# Editing a minibinder against a START-like domain

Our target was a START-like domain-containing protein from Bacteroidota.

Target sequence: MKGSGRNERKVELEYQVNTSPGVLFKRLSTPSGLSEWFANDVNLAGNVFTFMWDGDSKKAELVDKKENKFVRFRWISDKNEAQHHFAFKVTRDELTGEVSLTVTEEINEEEDIDEVISLWNYQIGELKRLIGA

Starting binder: MIITIRYSDDYAYVWVETPGGEIRLELPVTKLTDAREVVIETDETYTIGQVLRLARRLARRRRQ

Structure prediction before any mutation:
Amino acid sequence: MKGSGRNERKVELEYQVNTSPGVLFKRLSTPSGLSEWFANDVNLAGNVFTFMWDGDSKKAELVDKKENKFVRFRWISDKNEAQHHFAFKVTRDELTGEVSLTVTEEINEEEDIDEVISLWNYQIGELKRLIGA
Amino acid sequence: MIITIRYSDDYAYVWVETPGGEIRLELPVTKLTDAREVVIETDETYTIGQVLRLARRLARRRRQ
């Protein structure tokens, strides 16, 4: 036990996405791909992604990646708080060929779990419309 | 506490795990969301009523 008070909250969401792993992975792992659905504009410098929305921006460091399998990001915060991660994982079912996208996000104390899940549902819905899945 | 909600077309299957034990529930829903499974890990305490309301709310599609 660490001995300090903390709220450790995490969500994991699984979606069926009817497309190839490569098509899906490029939308999850590249600035151009992410700018089609996740943010209005995305810049990459070194391993730091800058995501831009109307009048707001957030930065995340790419901390781990395996082609066509997963990409893991760490939010960069100006505050002195625990570093929170989010990740996308692509899997294909060996029996059915079904492709799944798993989104994992660590939730800070200020965020409402309901609203975070609802926003991911919306954004993945937009991604699925974009790729016809 | 770990709350797992898995959706079929007609039901939400809910599994709640705590240090004190685990509970499995199911409830009828009409699934309108894209998510097939939601897992929430939290140190907050939810009552069974709160978990069921959450499962029902998350089954619904977010409106534009």

Every structure and binding effect you will meet here was predicted by computation, and none was measured.

## 1. Mutant E37R

We began with binder Glu37, whose backbone hydrogen-bonded to target Glu14, leaving two negative side chains close together. The mutant came out ahead in the prediction and became the reference. Arginine kept the backbone bond and formed salt bridges with target Glu12 and Glu14, probably turning repulsion into attraction.

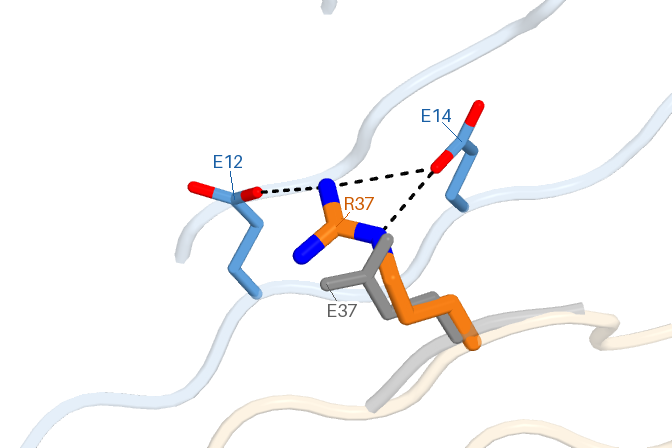
E37R beside target Glu12 and Glu14, with the old side chain gray, the new one orange and target residues blue. Only one of the repeated predictions is pictured each time, with dashes for its possible hydrogen bonds; only those that persist from model to model count as bonds in the text.

## 2. Mutant V39T/E44K/L58I

Binder Val39 paired backbones with target Glu12, Glu44 bridged to target Arg9, and helix residue Leu58 rested against target Ile117. In the prediction, this mutant fell behind. Thr39 and Ile58 preserved those contacts, but Lys44 found no partner, and binder Asp34 lost its salt bridge to target Lys128. The lost charge pairs may explain the drop.

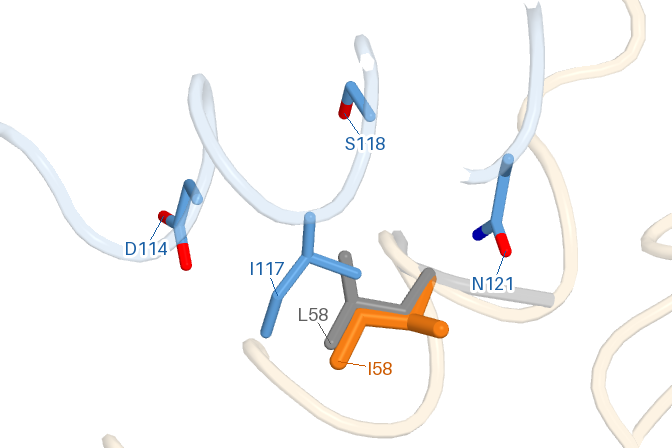
L58I with target Asp114, Ile117, Ser118 and Asn121.

## 3. Mutant R36M/E44R/Y46F

Binder Arg36 bridged to target Glu14 and Glu98 and hydrogen-bonded to Ser100. Binder Glu44 paired with target Arg9, while Tyr46 grazed target Ile113. The prediction put the mutant far behind. Met36 kept the backbone pairing but no salt bridges, and Arg44 faced a like charge in target Arg9. Those changes plausibly outweighed Phe46's closer fit against target Ile113.

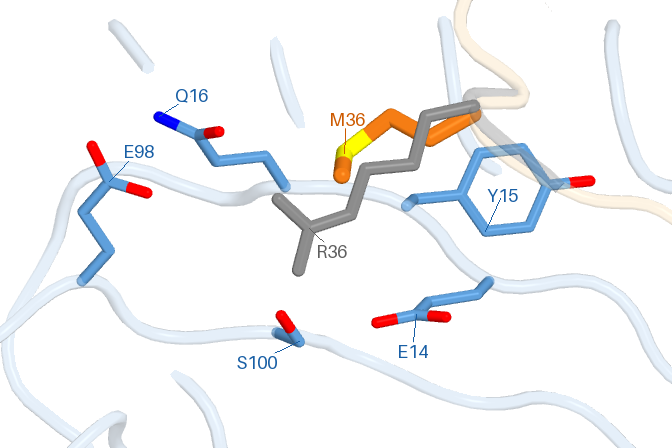
R36M with target Glu14, Tyr15, Gln16, Glu98 and Ser100.

## 4. Mutant Y11R/A35V/V39I

Binder Tyr11 had no lasting target contact, loop residue Ala35 touched target Tyr15, and Val39 paired with target Glu12. This combination came out ahead, giving us a new reference. Val35 reached target Asn121 as well as Tyr15, Ile39 added side-chain contact with target Glu12, and Arg11 stayed uninvolved. Slightly larger hydrophobic groups may have filled space, though no edit was tested alone.

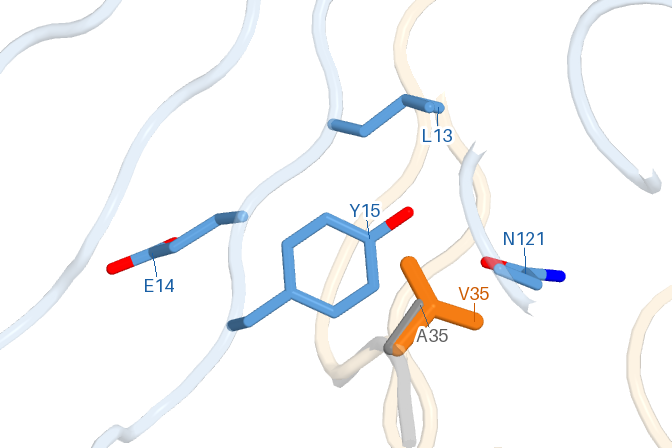
A35V with target Leu13, Glu14, Tyr15 and Asn121.

## 5. Mutant R36P/I40V/R63H

Besides its salt bridges, binder Arg36 made backbone hydrogen bonds with target Glu14. Binder Ile40 lay against target Ile113 and Ile117, and Arg63 against target Tyr122. The mutant landed far behind, and the pose shifted. Pro36 lost the bridges and backbone pairing, Val40 reached only target Ile113, and His63 lost contact. Proline has no backbone amide hydrogen, so it probably disrupted the strand pairing.

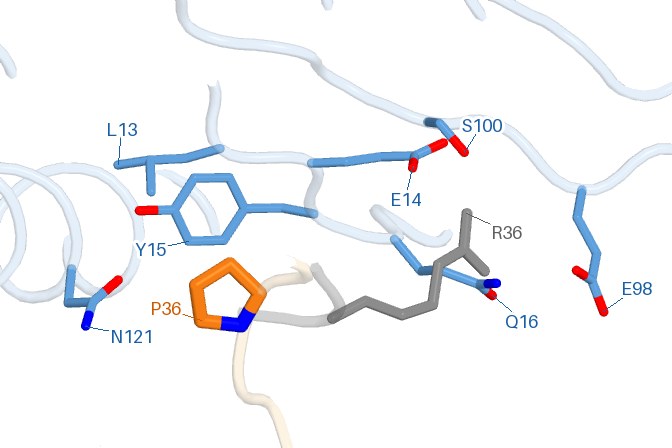
R36P with target Leu13 through Gln16, Glu98, Ser100 and Asn121.

## 6. Mutant D43E

Binder Asp43, in a loop, only brushed target Asn7. The prediction came out about level, so the reference stayed. Glu43 brushed target Asn7 and Glu8, apparently too lightly to matter.

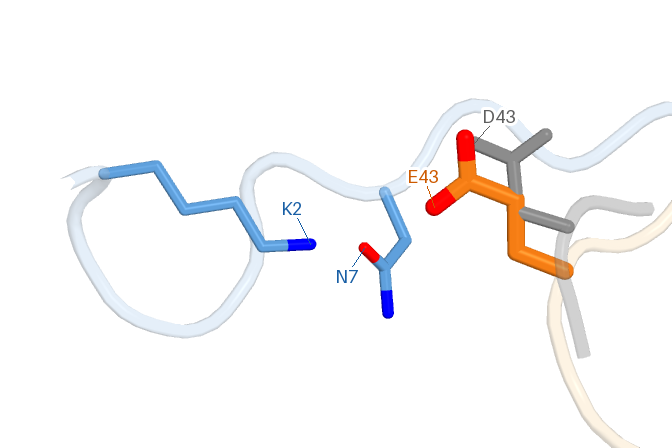
D43E with target Lys2 and Asn7.

## 7. Mutant R57Q

On the binder's helix, Arg57 formed a salt bridge with target Asp114. Replacing it left the prediction essentially unchanged. Gln57 hardly reached that aspartate, suggesting the bridge contributed little, as is common for exposed charge pairs.

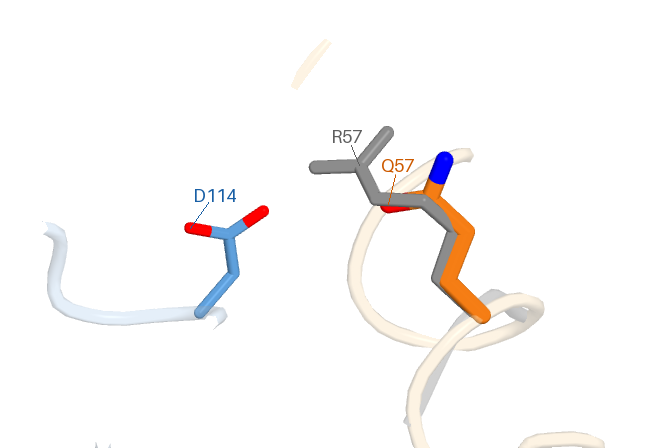
R57Q with target Asp114.

## 8. Mutant R6D/R53E/R62L

None of these three binder arginines held a steady contact with the target. The mutant finished roughly even with the reference. Asp6 and Glu53 stayed clear, while Leu62 settled against target Ile117 and Asn121. Binder Thr33 and Val35 lost touch with that asparagine, so gains and losses may have cancelled.

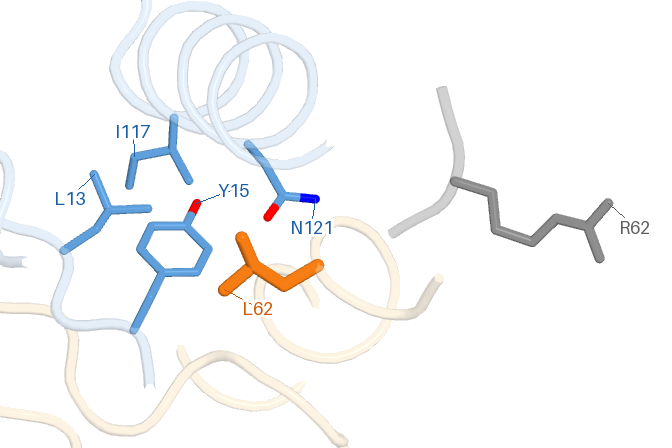
R62L with target Leu13, Tyr15, Ile117 and Asn121, the old binder overlaid on the new pose.

## 9. Mutant I40L/E41H/Y46A

Binder Ile40 spanned target Ile113 and Ile117, Glu41 paired backbones with target Lys10, and Tyr46 skimmed target Ile113. This one came out behind. Leu40 traded target Ile117 for Val11, His41 kept the pairing, and Ala46 touched nothing. Binder Arg37 also lost its bridge to target Glu12. Leucine's different branching may have fitted the hydrophobic patch less well.

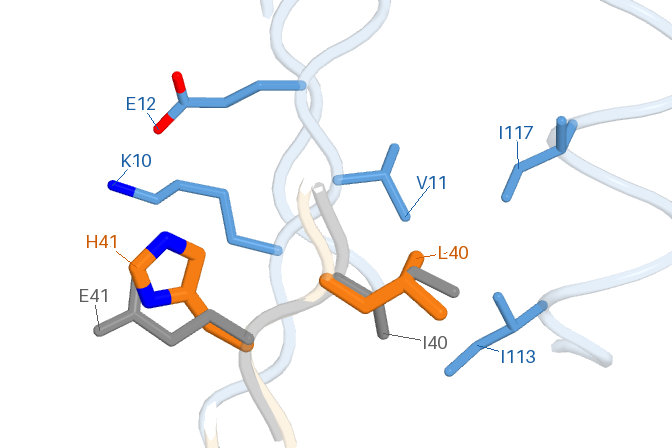
I40L and E41H with target Lys10, Val11, Glu12, Ile113 and Ile117.

## 10. Mutant E44Q/Y46E/R63N

Here binder Glu44 bridged to target Arg9, Tyr46 grazed target Ile113, and Arg63 leaned on target Tyr122. The prediction placed the mutant behind. All three contacts disappeared, and Gln44 merely brushed target Glu109. Removing the negative charge opposite target Arg9 was one plausible cost.

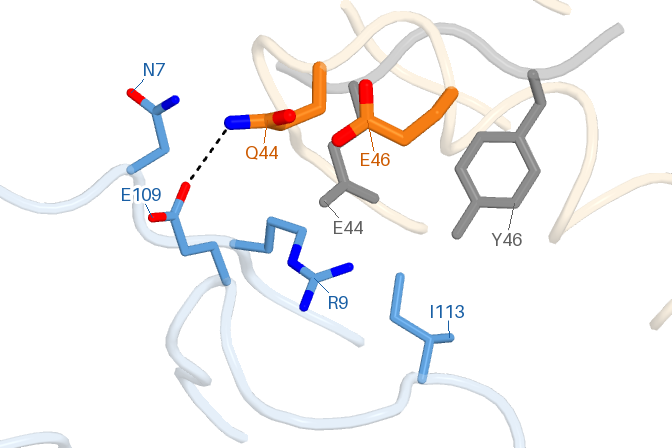
E44Q and Y46E with target Asn7, Arg9, Glu109 and Ile113.

## 11. Mutant V35A/I40V/L54M

Binder Val35 touched target Tyr15 and Asn121, Ile40 covered target Ile113 and Ile117, and Leu54 met target Asp114. Together, these edits came out behind. Ala35 lost the asparagine, Val40 lost target Ile117, and Met54 scarcely reached the aspartate. Thinner packing at all three sites was the likely reason.

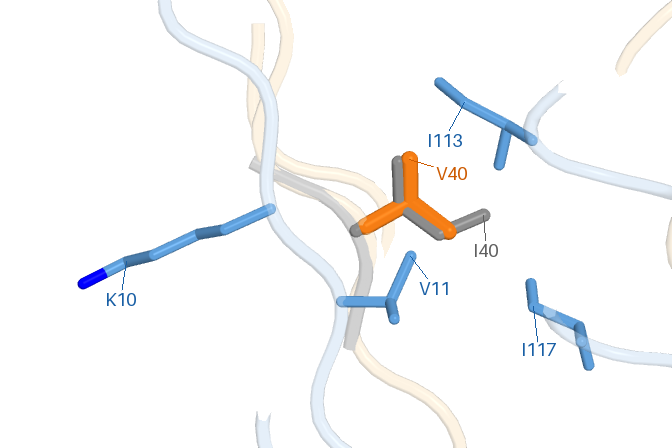
I40V with target Lys10, Val11, Ile113 and Ile117.

## 12. Mutant D34E/E41P/E44P

Binder Asp34 and Glu44 bridged to target Lys128 and Arg9, respectively, and Glu41 paired backbones with target Lys10. The mutant fell far behind in the prediction. No reliable pose emerged, so we could not read new contacts. Pro41 may have broken the strand pairing, while Pro44 removed a charge.

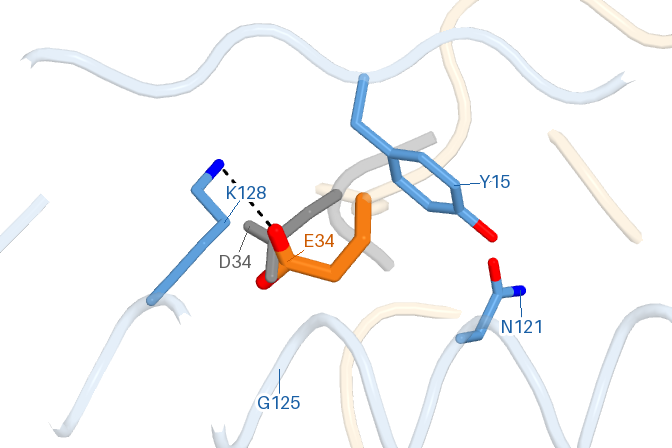
D34E with target Tyr15, Asn121, Gly125 and Lys128.

## 13. Mutant E22T/V35P/D43E

Binder Glu22 had no regular target partner, Val35 contacted target Tyr15 and Asn121, and Asp43 brushed target Asn7. These edits left the design far behind. Thr22 remained uninvolved and Glu43 peripheral, while Pro35 exchanged target Asn121 for Leu13. Binder Arg36 and Arg37 lost their bridges to target Glu98 and Glu12, respectively. Since D43E alone had been neutral, I would suspect proline of distorting the entry to the strand.

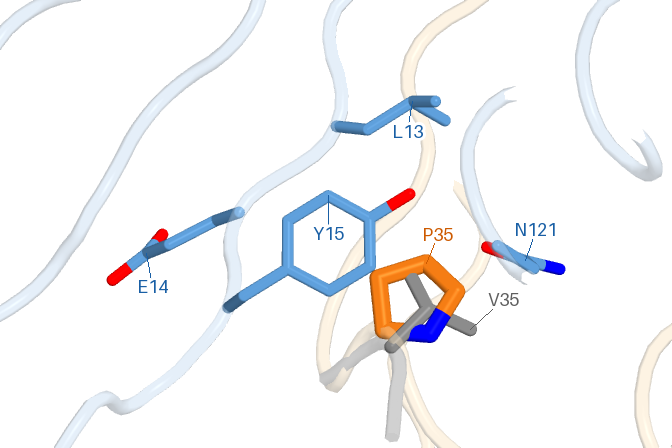
V35P with target Leu13, Glu14, Tyr15 and Asn121.

## 14. Mutant L25F/L58I/R60E

Of these binder residues, only Leu58 consistently touched the target, at Ile117. The mutant came out ahead in the prediction and became the reference. Ile58 kept that contact and added a backbone hydrogen bond to target Asn121, while binder Val35 gained target Leu13. Phe25 and Glu60 made no contacts but could have helped indirectly. L58I had also appeared in mutant 2, which fell behind, so its own contribution remained uncertain.

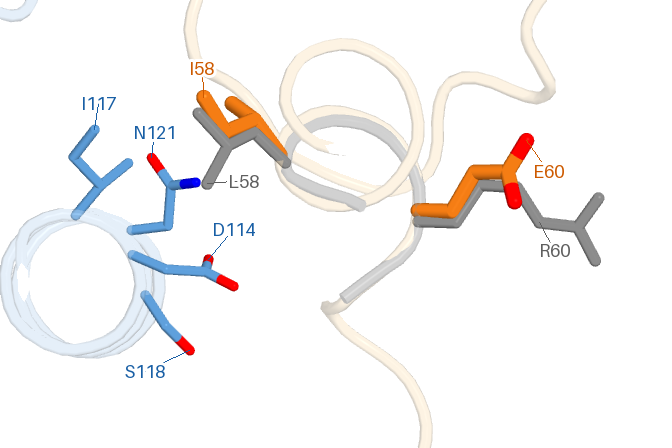
L58I and R60E with target Asp114, Ile117, Ser118 and Asn121.

## 15. Mutant V35W/E44Q/I58M

Binder Val35 now nestled among target Leu13, Tyr15 and Asn121, Glu44 bridged to target Arg9, and Ile58 met target Ile117 and Asn121. This mutant trailed far behind. Met58 kept its contacts, and Gln44 made only a hydrogen bond in place of the bridge. Trp35 lay along target Glu14, Tyr15, Gln16 and Ser100, and binder Arg36 lost its backbone pairing. Tryptophan was probably too bulky for valine's site.

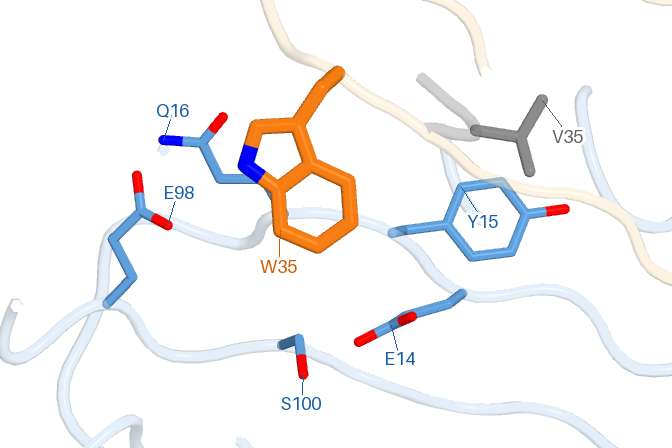
V35W with target Glu14, Tyr15, Gln16, Glu98 and Ser100, the old binder overlaid on the new pose.

## 16. Mutant L32P/V38I/R62L

Binder Val38 sat against target Leu13, whereas Leu32 and Arg62 had no persistent target partners. The prediction put this combination behind. Pro32 made no contact, Ile38 switched to target Ile117, and Leu62 reached target Asn121, which binder Val35 lost. Binder Asp34 and Leu54 also lost packing, hinting at a less favorable overall fit.

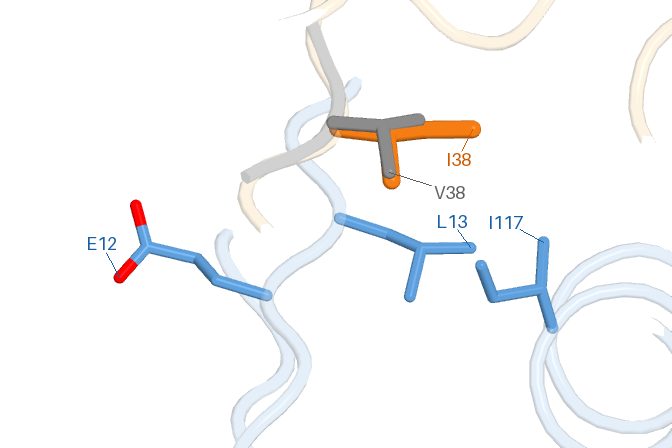
V38I with target Glu12, Leu13 and Ile117.

## 17. Mutant R62L

Here the only edit was at binder Arg62, which had no steady hold on the target. It came out far behind. Leu62 again met target Asn121, while binder Val35 lost target Leu13 and Asn121, and Arg36 lost its hydrogen bond to target Gln16. Leucine may have displaced the neighboring loop. Yet mutants 8 and 16 carried it at less or no cost, a difference the contacts did not explain.

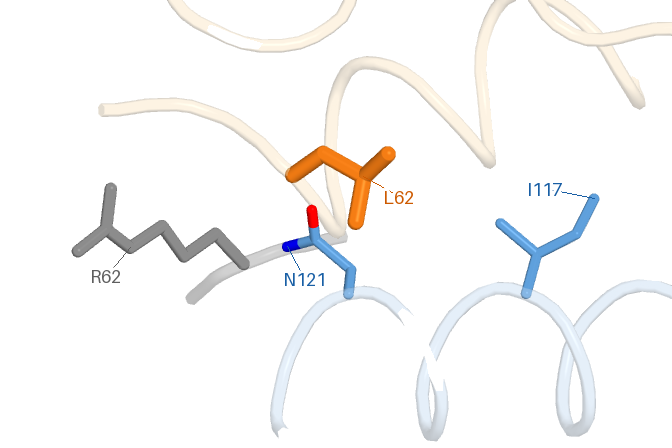
R62L with target Ile117 and Asn121, the old binder overlaid on the new pose.

## 18. Mutant R53E

Binder Arg53 sat on the helix without engaging the target. The prediction stayed about level, and we kept the reference. Glu53 was equally uninvolved, which probably made the charge reversal harmless.

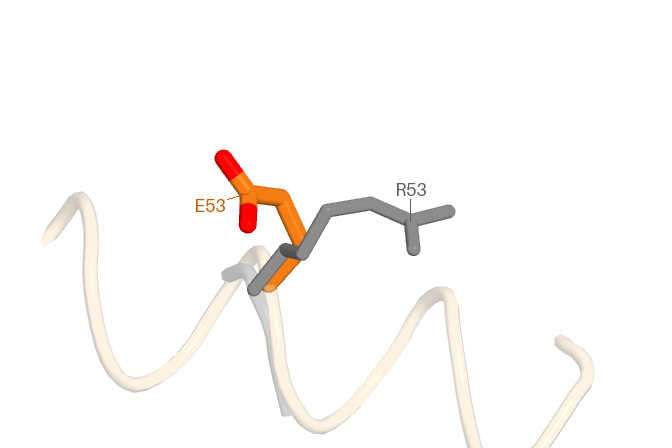
R53E, with no target residue near enough to draw.

## What the predictions favored

Mutant 14 was the best overall, far ahead of the start in the prediction and with a confidently modelled interface. It carried Y11R/L25F/A35V/E37R/V39I/L58I/R60E.

Final binder: MIITIRYSDDRAYVWVETPGGEIRFELPVTKLTDVRRVIIETDETYTIGQVLRLARRIAERRRQ

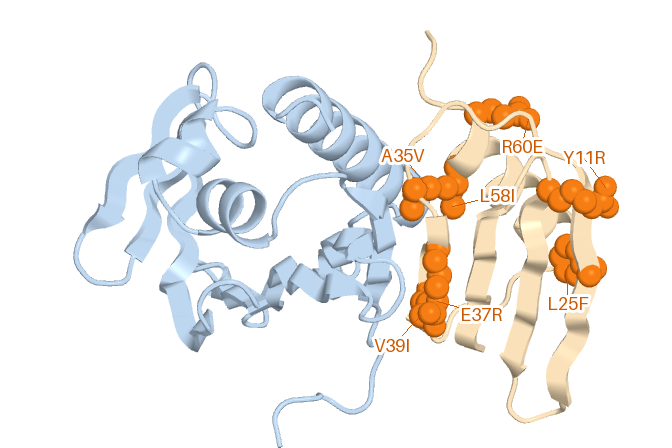
The final complex, with the target pale blue, the binder pale orange and changed side chains as orange spheres.

So what did this target want? The predictions favored a binder strand, residues 36 to 41, paired with target Lys10, Glu12 and Glu14, with complementary charges along it. That meant binder Arg36 near target Glu98 and Arg37 near target Glu14, although Arg37's salt bridges were absent from the final model. The acidic binder residues Asp34, Glu41 and Glu44 faced target Lys128, Lys10 and Arg9, respectively.

For packing, the predictions favored medium-sized, branched side chains: binder Val35 among target Leu13, Tyr15 and Asn121, Val38 on target Leu13, Ile39 along target Glu12, Ile40 across target Ile113 and Ile117, and Ile58 on target Ile117. Binder positions 43, 53 and 57 tolerated the changes tried.

The predictions argued against leucine at binder position 62 in the final design. With less certainty, because these edits came in groups, they also disfavored proline in or beside the pairing strand, tryptophan at 35, valine or leucine at 40, and loss of the charge at 36 or 44.